Designing a minibinder against ribosome-binding factor A

Target, ribosome-binding factor A from Chloroflexota: MVERIKTILSELLLREIEDPRLQQVTITDVKLDNEISYANIYVNALGDENRRQEVMAGLERAKGFLRRELGKRIRVRSVPALIFHWDATLEYGERINRLIDSLDIPPETEDDRDEFEPDELD

Starting binder, 63 residues: HLPPATPVQRRWYERKLAELKDNLVVSKAARAEESSNDMIAYFSMLISKLEAAIAKVENRLAQ

Backbone model:
């Protein structure tokens, strides 16, 4: 069930949602309660705090549409309510992997390092 | 086979080592707050990667 909900919602976000705030959003995890009353949907997208706020607001706006379309496809007696969470855990893990990968290519001089990296805001 | 780190590389590795150690502390604290076995396993994998990276950098700086 969890994997099917994840697949269906991912396809809906990719193909059926035209809201530009919801482009390139990834569902990273889905967790159900035992009674299937709530589906906890974890999401991520590349960007800063403003991007996170855009995504979360867009998902709340689209929640009713997404729940209705999910219900058409999973054919259960009661469609779970959708609860959206920002998944900072996987974003954090990606930062760790990038940090570790950067160790393979040390600078040879300070000029090679591009010390100011003006577009890099961590 | 690798030559010793240059002075520029040494300073860079020292900064990266500090970042790795800070993230190790953060990852351990995050794991301690998790109740999901899957998330505990995820953080344990990150911690293992960080520990291996720290060891590599410390060995590199020892040369």
């Amino acid at each position: 069930m969890v994997e099917r909900i994840k697949t269906i919602l991912s396809e809906l976000l990719l193909r059926e949602i035209e809201d530009p705030r919801l482009q390139q959003v990834t569902i990273t995890d889905v967790k159900l309660d035992n009674e299937i009353s709530y589906a906890n949907i974890y999401v991520n997208a590349l960007g800063d705090e403003n991007r996170r706020q855009e995504v979360m607001a867009g998902l709340e706006r689209a929640k009713g549409f997404l729940r209705r379309e999910l219900g058409k496809r999973i054919r259960v007696r009661s469609v779970p309510a959708l609860i959206f969470h920002w998944d900072a855990t996987l974003e954090y893990g990606e930062r760790i992997n990038r940090l570790i990968d950067s160790l393979d290519i040390p600078p040879e001089t300070e000029d090679d390092r591009d010390e100011f990296e003006p577009d890099e805001l961590d | 086979h690798l030559p010793p780190a240059t002075p520029v590389q040494r300073r860079w590795y020292e900064r990266k080592l500090a970042e790795l150690k800070d993230n190790l502390v953060v990852s351990k604290a995050a794991r301690a707050e998790e109740s999901s076995n899957d998330m505990i396993a995820y953080f344990s994998m990150l911690i293992s990667k960080l520990e291996a990276a720290i060891a590599k950098v410390e060995n590199r700086l020892a040369q």

The binder's two helices lie against a helical stretch of the target that presents T89, Y92, I96, L99, I100 and L103. The start of binder helix 1 also meets the target loop around P106 and P107. All structures and binding outcomes here are computer predictions, not measurements.

Each round mutates the baseline, the best design so far. Residues belong to the binder unless marked as the target's.

1. After V8R, E34R and K49M, does the binder hold the target more or less avidly? Result: More avidly, the prediction says. In the loop between the binder's helices, R34 gains a salt bridge to target D87 and a hydrogen bond to target T89, where glutamate had no steady partner. In helix 2, M49 trades a hydrogen bond to target N97 for packing against target I100. In helix 1, R8 gives up valine's contact with target T109 and only grazes target P107. The new charge pair plausibly helps, but its effect is not isolated. All three mutations enter the baseline.

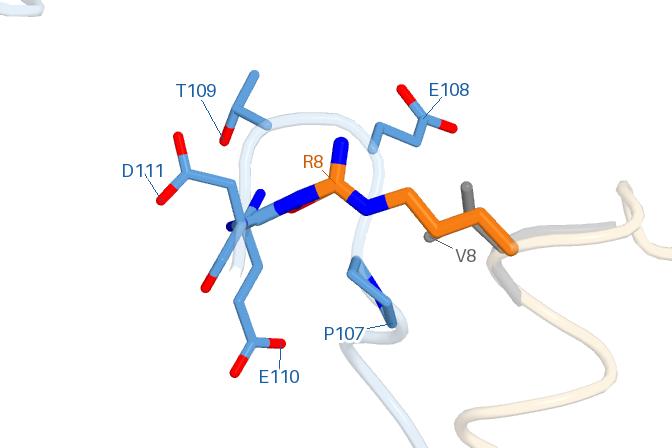
V8R near target P107 to D111, with the old binder laid onto the new pose and, as in every close-up, the old side chain gray, the new orange and target residues blue. These views use one predicted model apiece and draw its polar contacts as dashes; the text goes by what most predictions agree on, which may be fewer bonds.

2. Does binding get worse or better with R34E and M49Y? Result: Far worse, by prediction. The baseline's R34 bonds to target D87 and T89, and M49 rests on target I100, but the variant cannot be placed reliably, so its contacts are unknown. Repulsion from target D87 or crowding by the tyrosine could be responsible. The baseline stays.

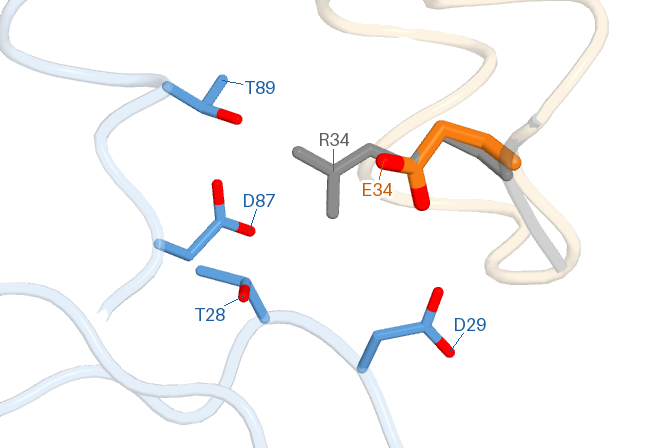
R34E near target D29, D87 and T89, with the variant laid onto the earlier pose.

3. Is the variant with K16V and A53V worse at binding than the baseline? Result: Yes, it is predicted to be much worse. K16 in helix 1 had touched target L103, and A53 in helix 2 target I100. No trustworthy bound arrangement emerges, so contacts cannot explain the drop, although valine's poor fit in helices may contribute. Neither mutation is kept.

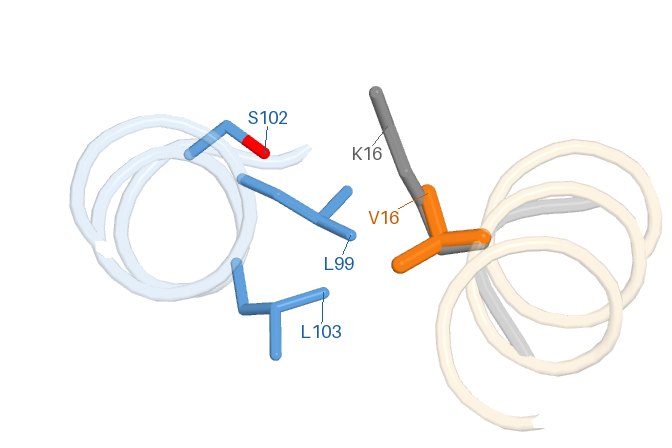
K16V near target L99, S102 and L103, with the variant laid onto the earlier pose.

4. Does the variant with W12Y and R34L lose affinity? Result: Yes, a great deal of predicted affinity is lost. W12 in helix 1 spans target S102, L103, P106 and P107, whereas tyrosine packs only against target P107 and hydrogen-bonds to the backbone of target S102. L34 cannot make arginine's polar bonds to target D87 and T89. Either loss could matter, and both mutations are dropped.

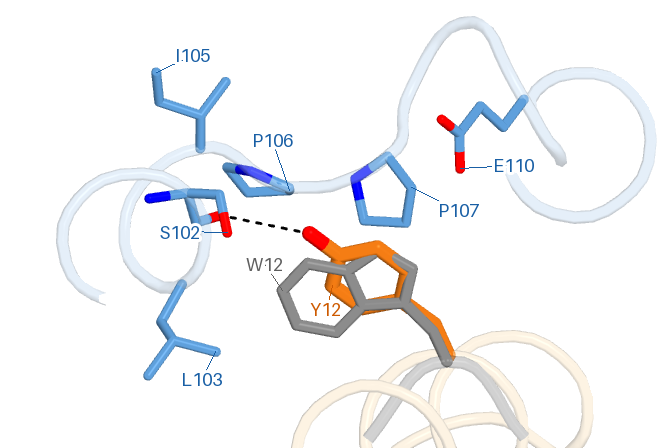
W12Y beside target S102, L103, P106 and P107.

5. Is binding enhanced by Q9W, L46V and K56A? Result: No, modelled binding is diminished. In helix 2, L46 covers target Y92, G93 and I96, while the shorter valine reaches only the last of these. A56 loses the salt bridge to target D104, and W9 in helix 1 loses a hydrogen bond to the backbone of target P107. Each removes something, so the blame cannot be assigned. The baseline stands.

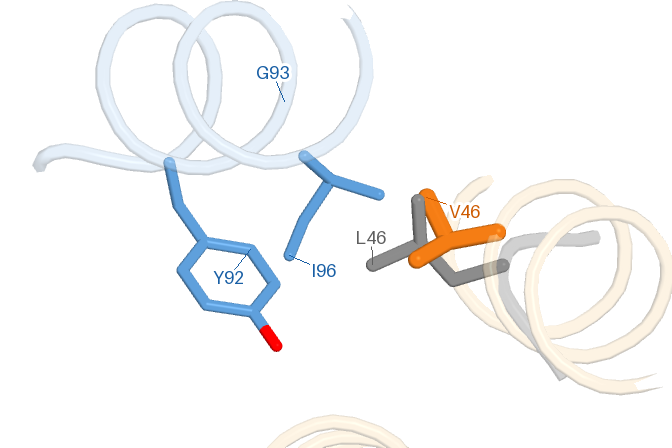
L46V beside target Y92, G93 and I96.

6. After R8I, K16Q and L50M, is the target bound more or less avidly? Result: Apparently neither; predicted binding looks unchanged. I8 settles against target T109, Q16 keeps target L103 and adds target L99, and M50 in helix 2 touches target I96 as leucine did. Similar packing may explain the similar outcome. None is carried forward.

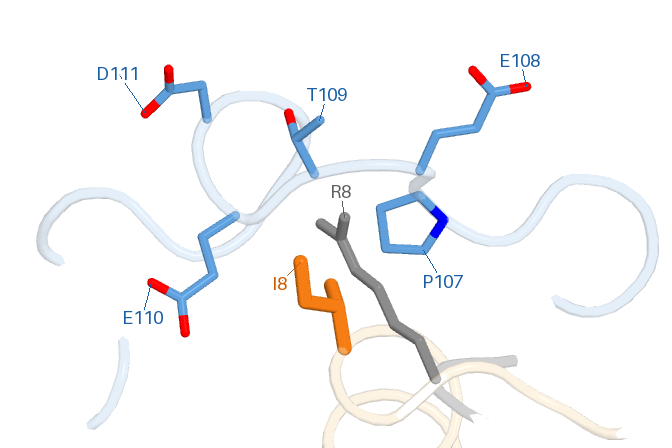
R8I beside target P107 to D111.

7. Does binding get worse or better with N23L, S36T and A53I? Result: Most likely neither, as computed. L23 in helix 1 exchanges hydrogen bonds to target Y92 for packing against target Y92 and R95. In the loop, T36 keeps a hydrogen bond to target K6 and adds bonds to target D29, so gains may offset losses. I53 still meets target I100, which argues against bulk alone at this position explaining round 3. The baseline is unchanged.

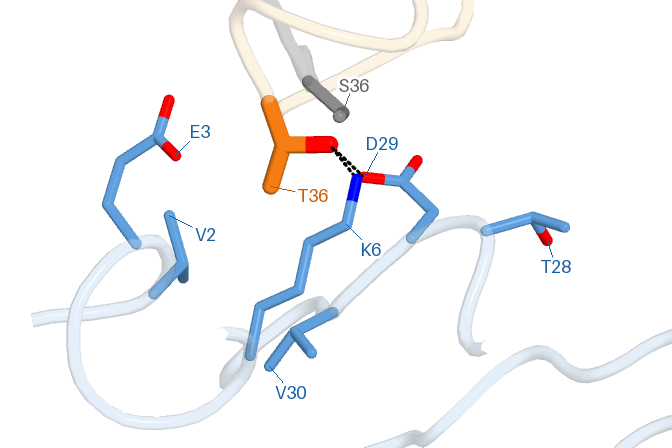
S36T beside target E3, K6 and D29.

8. Is the variant with R8Q, E19D and M39A a worse binder than the baseline? Result: No, it is predicted to be equivalent. Q8 merely brushes target E108, and D19 retains the contact with target L99. Early in helix 2, A39 touches target D29 where methionine lay against target T28 and T89, suggesting that methionine's packing is dispensable. These mutations are set aside.

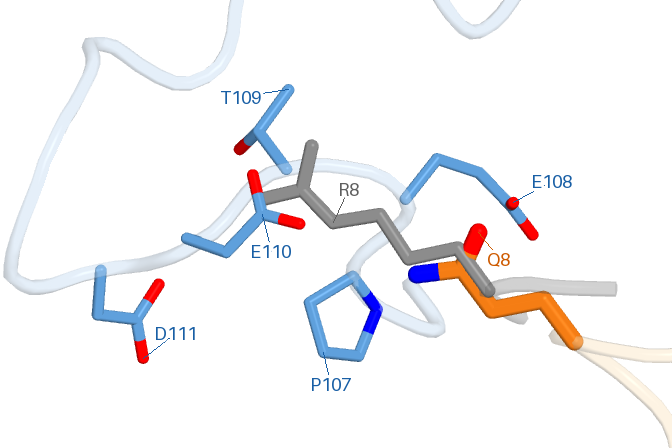
R8Q beside target P107 to D111.

9. Do D38E and M39R cost the binder affinity? Result: No, it gains predicted affinity. R39 preserves the packing against target T28 and T89 and adds a salt bridge to target D87. Its neighbour E38 loses aspartate's salt bridge to target K6. Arginine, with a long stem and a positive tip beside an acidic patch, is the likelier contributor, though it is not tested alone. Both join the baseline.

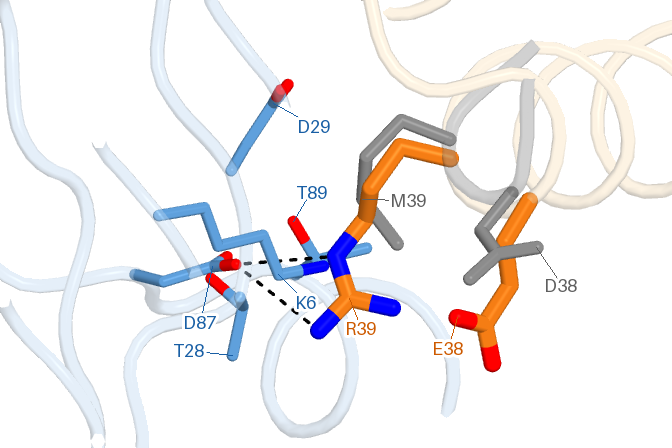
M39R and D38E beside target K6, T28, D87 and T89.

10. Do K16Q, N23D and R34L enhance binding? Result: No, it is expected to weaken. L34 forfeits salt bridges to target D29 and D87 and a hydrogen bond to target T89, and Q16 loses a hydrogen bond to target S102. D23 swaps its side-chain bond to target Y92 for a salt bridge to target R95. R34L also featured in round 4, which casts suspicion on it without proving the case. The baseline holds.

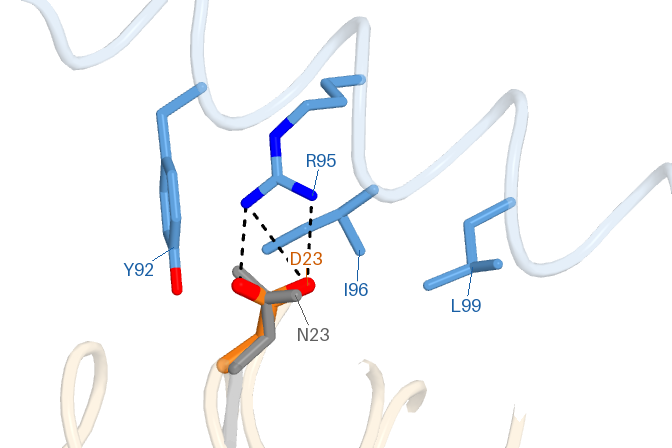
N23D beside target Y92, R95 and I96.

11. After Q9M, E19M and L46Y, does the binder bind more or less avidly? Result: Far less avidly, the calculation suggests. In the baseline, Q9 bonds to the backbone of target P107, E19 touches target L99, and L46 fits against target Y92, G93 and I96. The variant has no dependable pose. Tyrosine may be too large for leucine's place against the target helix, but that is conjecture. All three are discarded.

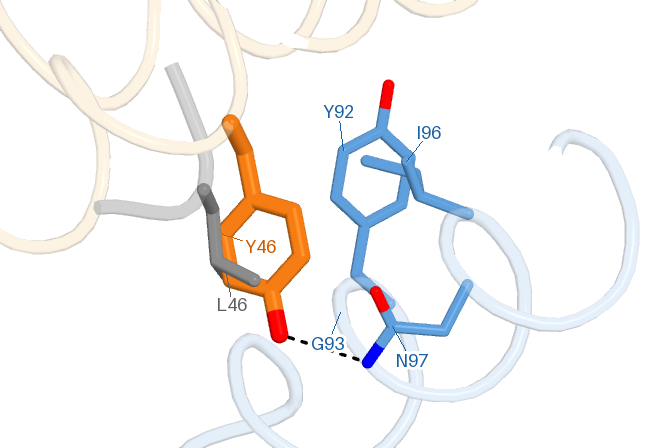
L46Y beside target Y92, G93, I96 and N97.

12. Is binding worse or better with N23D and F43D? Result: Much worse, according to the prediction. D23 keeps its hydrogen bonds to target Y92 and gains a salt bridge to target R95. In helix 2, D43 loses phenylalanine's packing against target T89 and Y92, and the bridge from R39 to target D87 disappears. Replacing an interface ring with a charge seems the larger cost, although N23D was also in the weaker variant of round 10. Neither is kept.

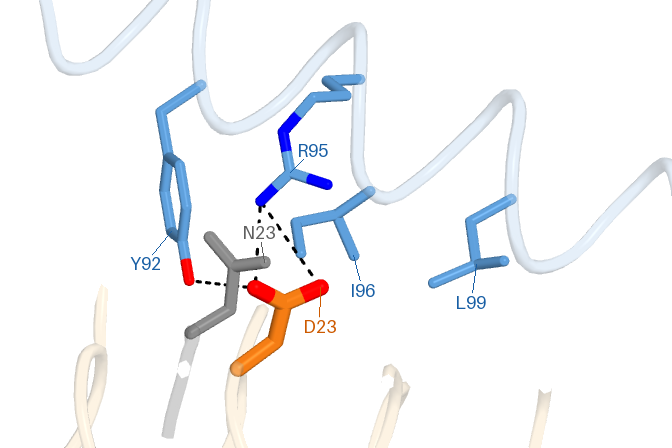
N23D with target Y92, R95, I96 and L99.

13. Does the variant with E19S and F43W bind worse than the baseline? Result: No, the two are computed to be about equal. S19 still touches target L99. W43 maintains the packing against target T89 and Y92 and adds a hydrogen bond to the threonine, while S27 loses its bond to target Y92. Together with round 12, this suggests that either aromatic ring can serve at position 43. The baseline remains.

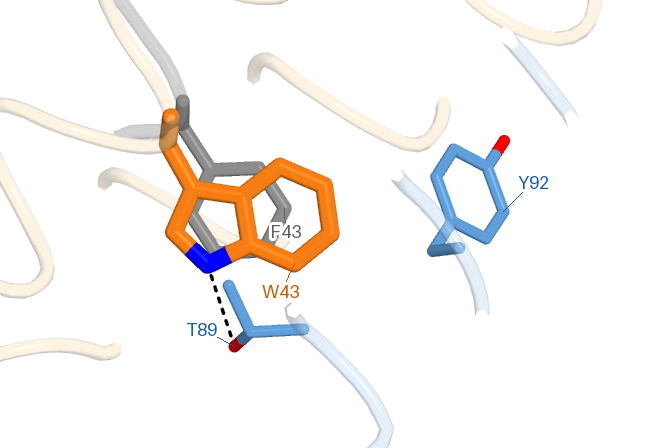
F43W beside target T89 and Y92.

14. Does the variant with D22K, E33Q and K56R lose affinity? Result: No, predicted affinity rises. R56 retains the salt bridge to target D104 and also lies against target L103. In helix 1, position 22 has no steady contact before or after, and position 33 still only skims target K31 and Y42. The extra packing may help, as may a more positive binder facing an acidic target surface. All three are carried forward.

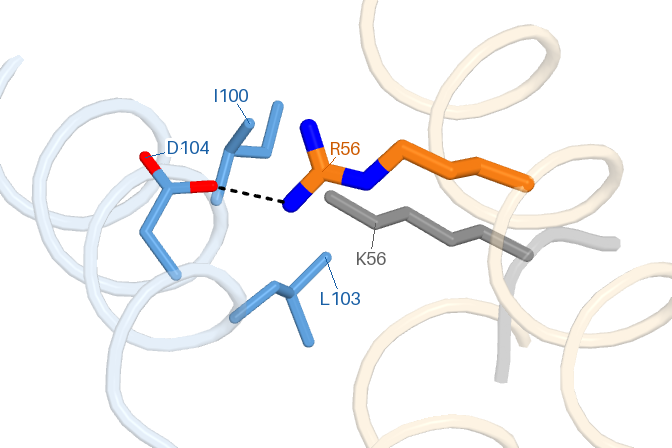
K56R beside target I100, L103 and D104.

15. Is binding enhanced by R8I, N23G and R39M? Result: No, it is diminished in the prediction. In this baseline R8 forms a salt bridge to target D114, which I8 replaces with packing against target E108 and T109. G23 keeps only the backbone hydrogen bond to target Y92, and M39 loses the bridge to target D87. Since R8I was tolerated in round 6, the other two look more suspect, though the baseline has since changed. None is adopted.

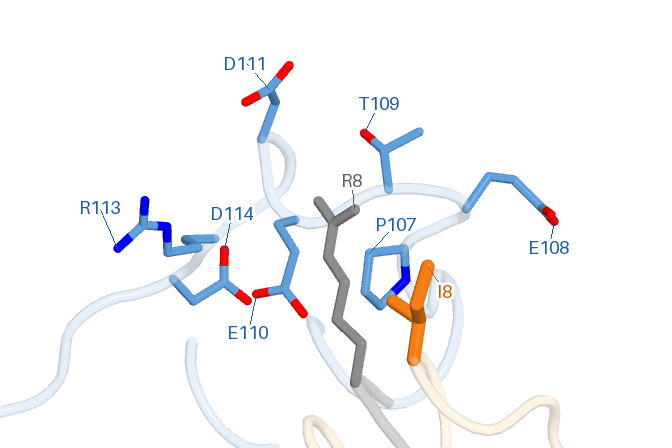
R8I beside target E108, T109 and D114.

16. After R8I, R39M and M49K, is binding more or less avid? Result: Less avid, as modelled. The salt bridges to target D114 and D87 go again, and K49 leaves target I100 to hydrogen-bond with target N97. Two of these mutations restore starting residues, so the decline fits a benefit from R39, M49 or both, without separating them from position 8. The baseline stays.

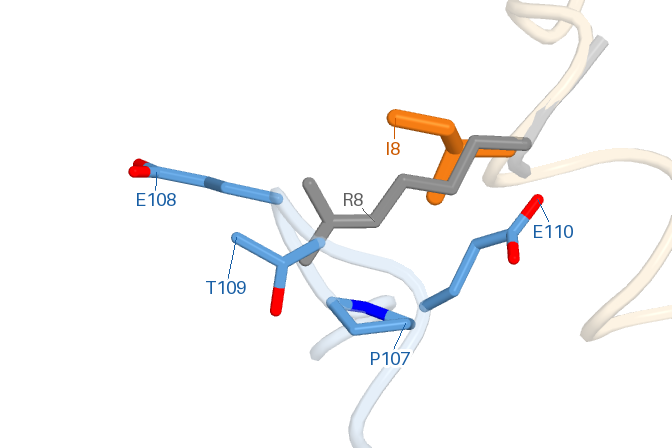
R8I near target P107 to E110, with the old binder laid onto the new pose.

17. Does binding get worse or better with R8A and S35G? Result: Worse, the prediction indicates. A8 cannot pair with target D114. In the binder loop, S35 hydrogen-bonds to the target strand at D29 and V30, whereas glycine makes no lasting contact. Glycine may leave the loop too flexible to hold the strand, though the lost charge could also count. Both are dropped.

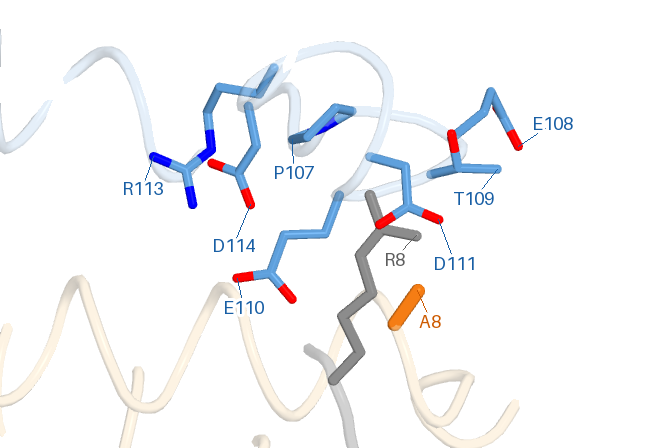
R8A beside target T109, E110 and D114.

18. Is the variant with N23R and S36H worse at binding than the baseline? Result: Yes, it is predicted to be worse. R23 lies against target Y92 and I96 but lacks asparagine's side-chain hydrogen bond to the tyrosine. H36 keeps the backbone bond to target D29. Farther away, T6, Q9 and W12 lose contacts with the target loop. Round 7 tolerated losing the hydrogen bonds at position 23, so the local contacts do not fully explain this. Neither mutation is retained.

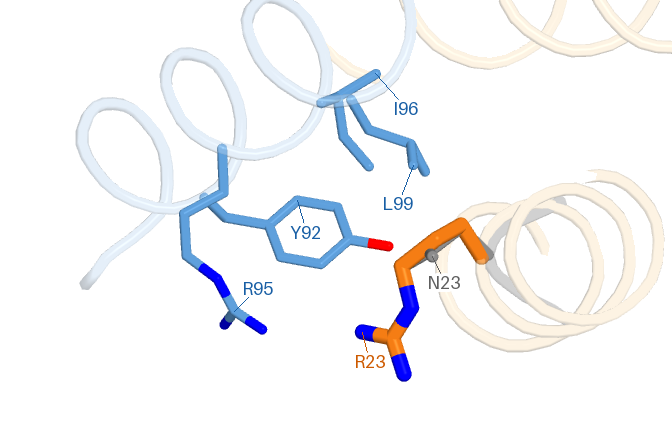
N23R beside target Y92, R95 and I96.

19. Does the variant with W12F and Y42F lose affinity? Result: No, it is computed to gain affinity. F12 keeps target P106 and P107 but releases target S102, L103 and I105, while L20 now reaches target L103. In helix 2, F42 covers target T89, L90 and G93 just as tyrosine did. A smaller ring at 12 may let helix 1 settle, or removing the hydroxyl at 42 may ease burial; the contacts do not decide. Both are kept.

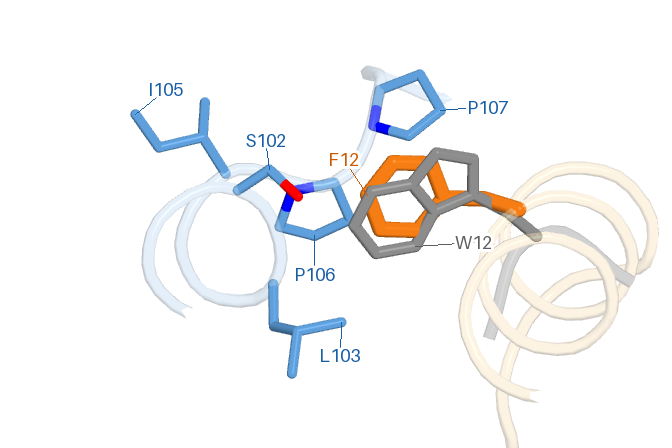
W12F beside target L103, P106 and P107.

The best design is that of round 19, predicted to bind far better than the start and with a confidently modelled interface. It carries V8R, W12F, D22K, E33Q, E34R, D38E, M39R, Y42F, K49M and K56R.

Final binder: HLPPATPRQRRFYERKLAELKKNLVVSKAARAQRSSNERIAFFSMLISMLEAAIARVENRLAQ

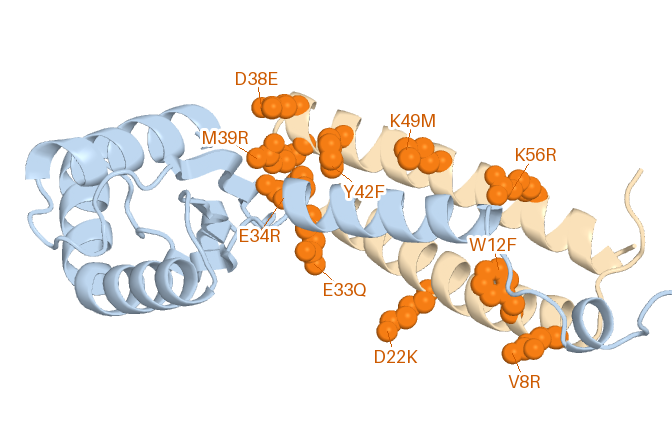
The whole final complex, with the target pale blue, the binder pale orange and side chains that differ from the start as orange spheres.

For this target, the predictions favor a hydrophobic core with positive charge at either end, though the combined mutations make each residue's role an inference. F42, an aromatic residue at 43, L46, M49 and L50 cover the target helix from T89 to I100, and F12 rests on target P106 and P107. At one end, R34 and R39 engage the acidic patch of target D29 and D87; at the other, R56 pairs with target D104. Small polar side chains supply hydrogen bonds, N23 to target Y92 and S35 to the target strand.

The predictions tolerate some variation at positions 19, 36 and 50. They disfavor variants that remove the arginine at 34 or 39, put aspartate at 43, replace L46 with valine or tyrosine, introduce glycine at 23 or 35, or place valines at both 16 and 53.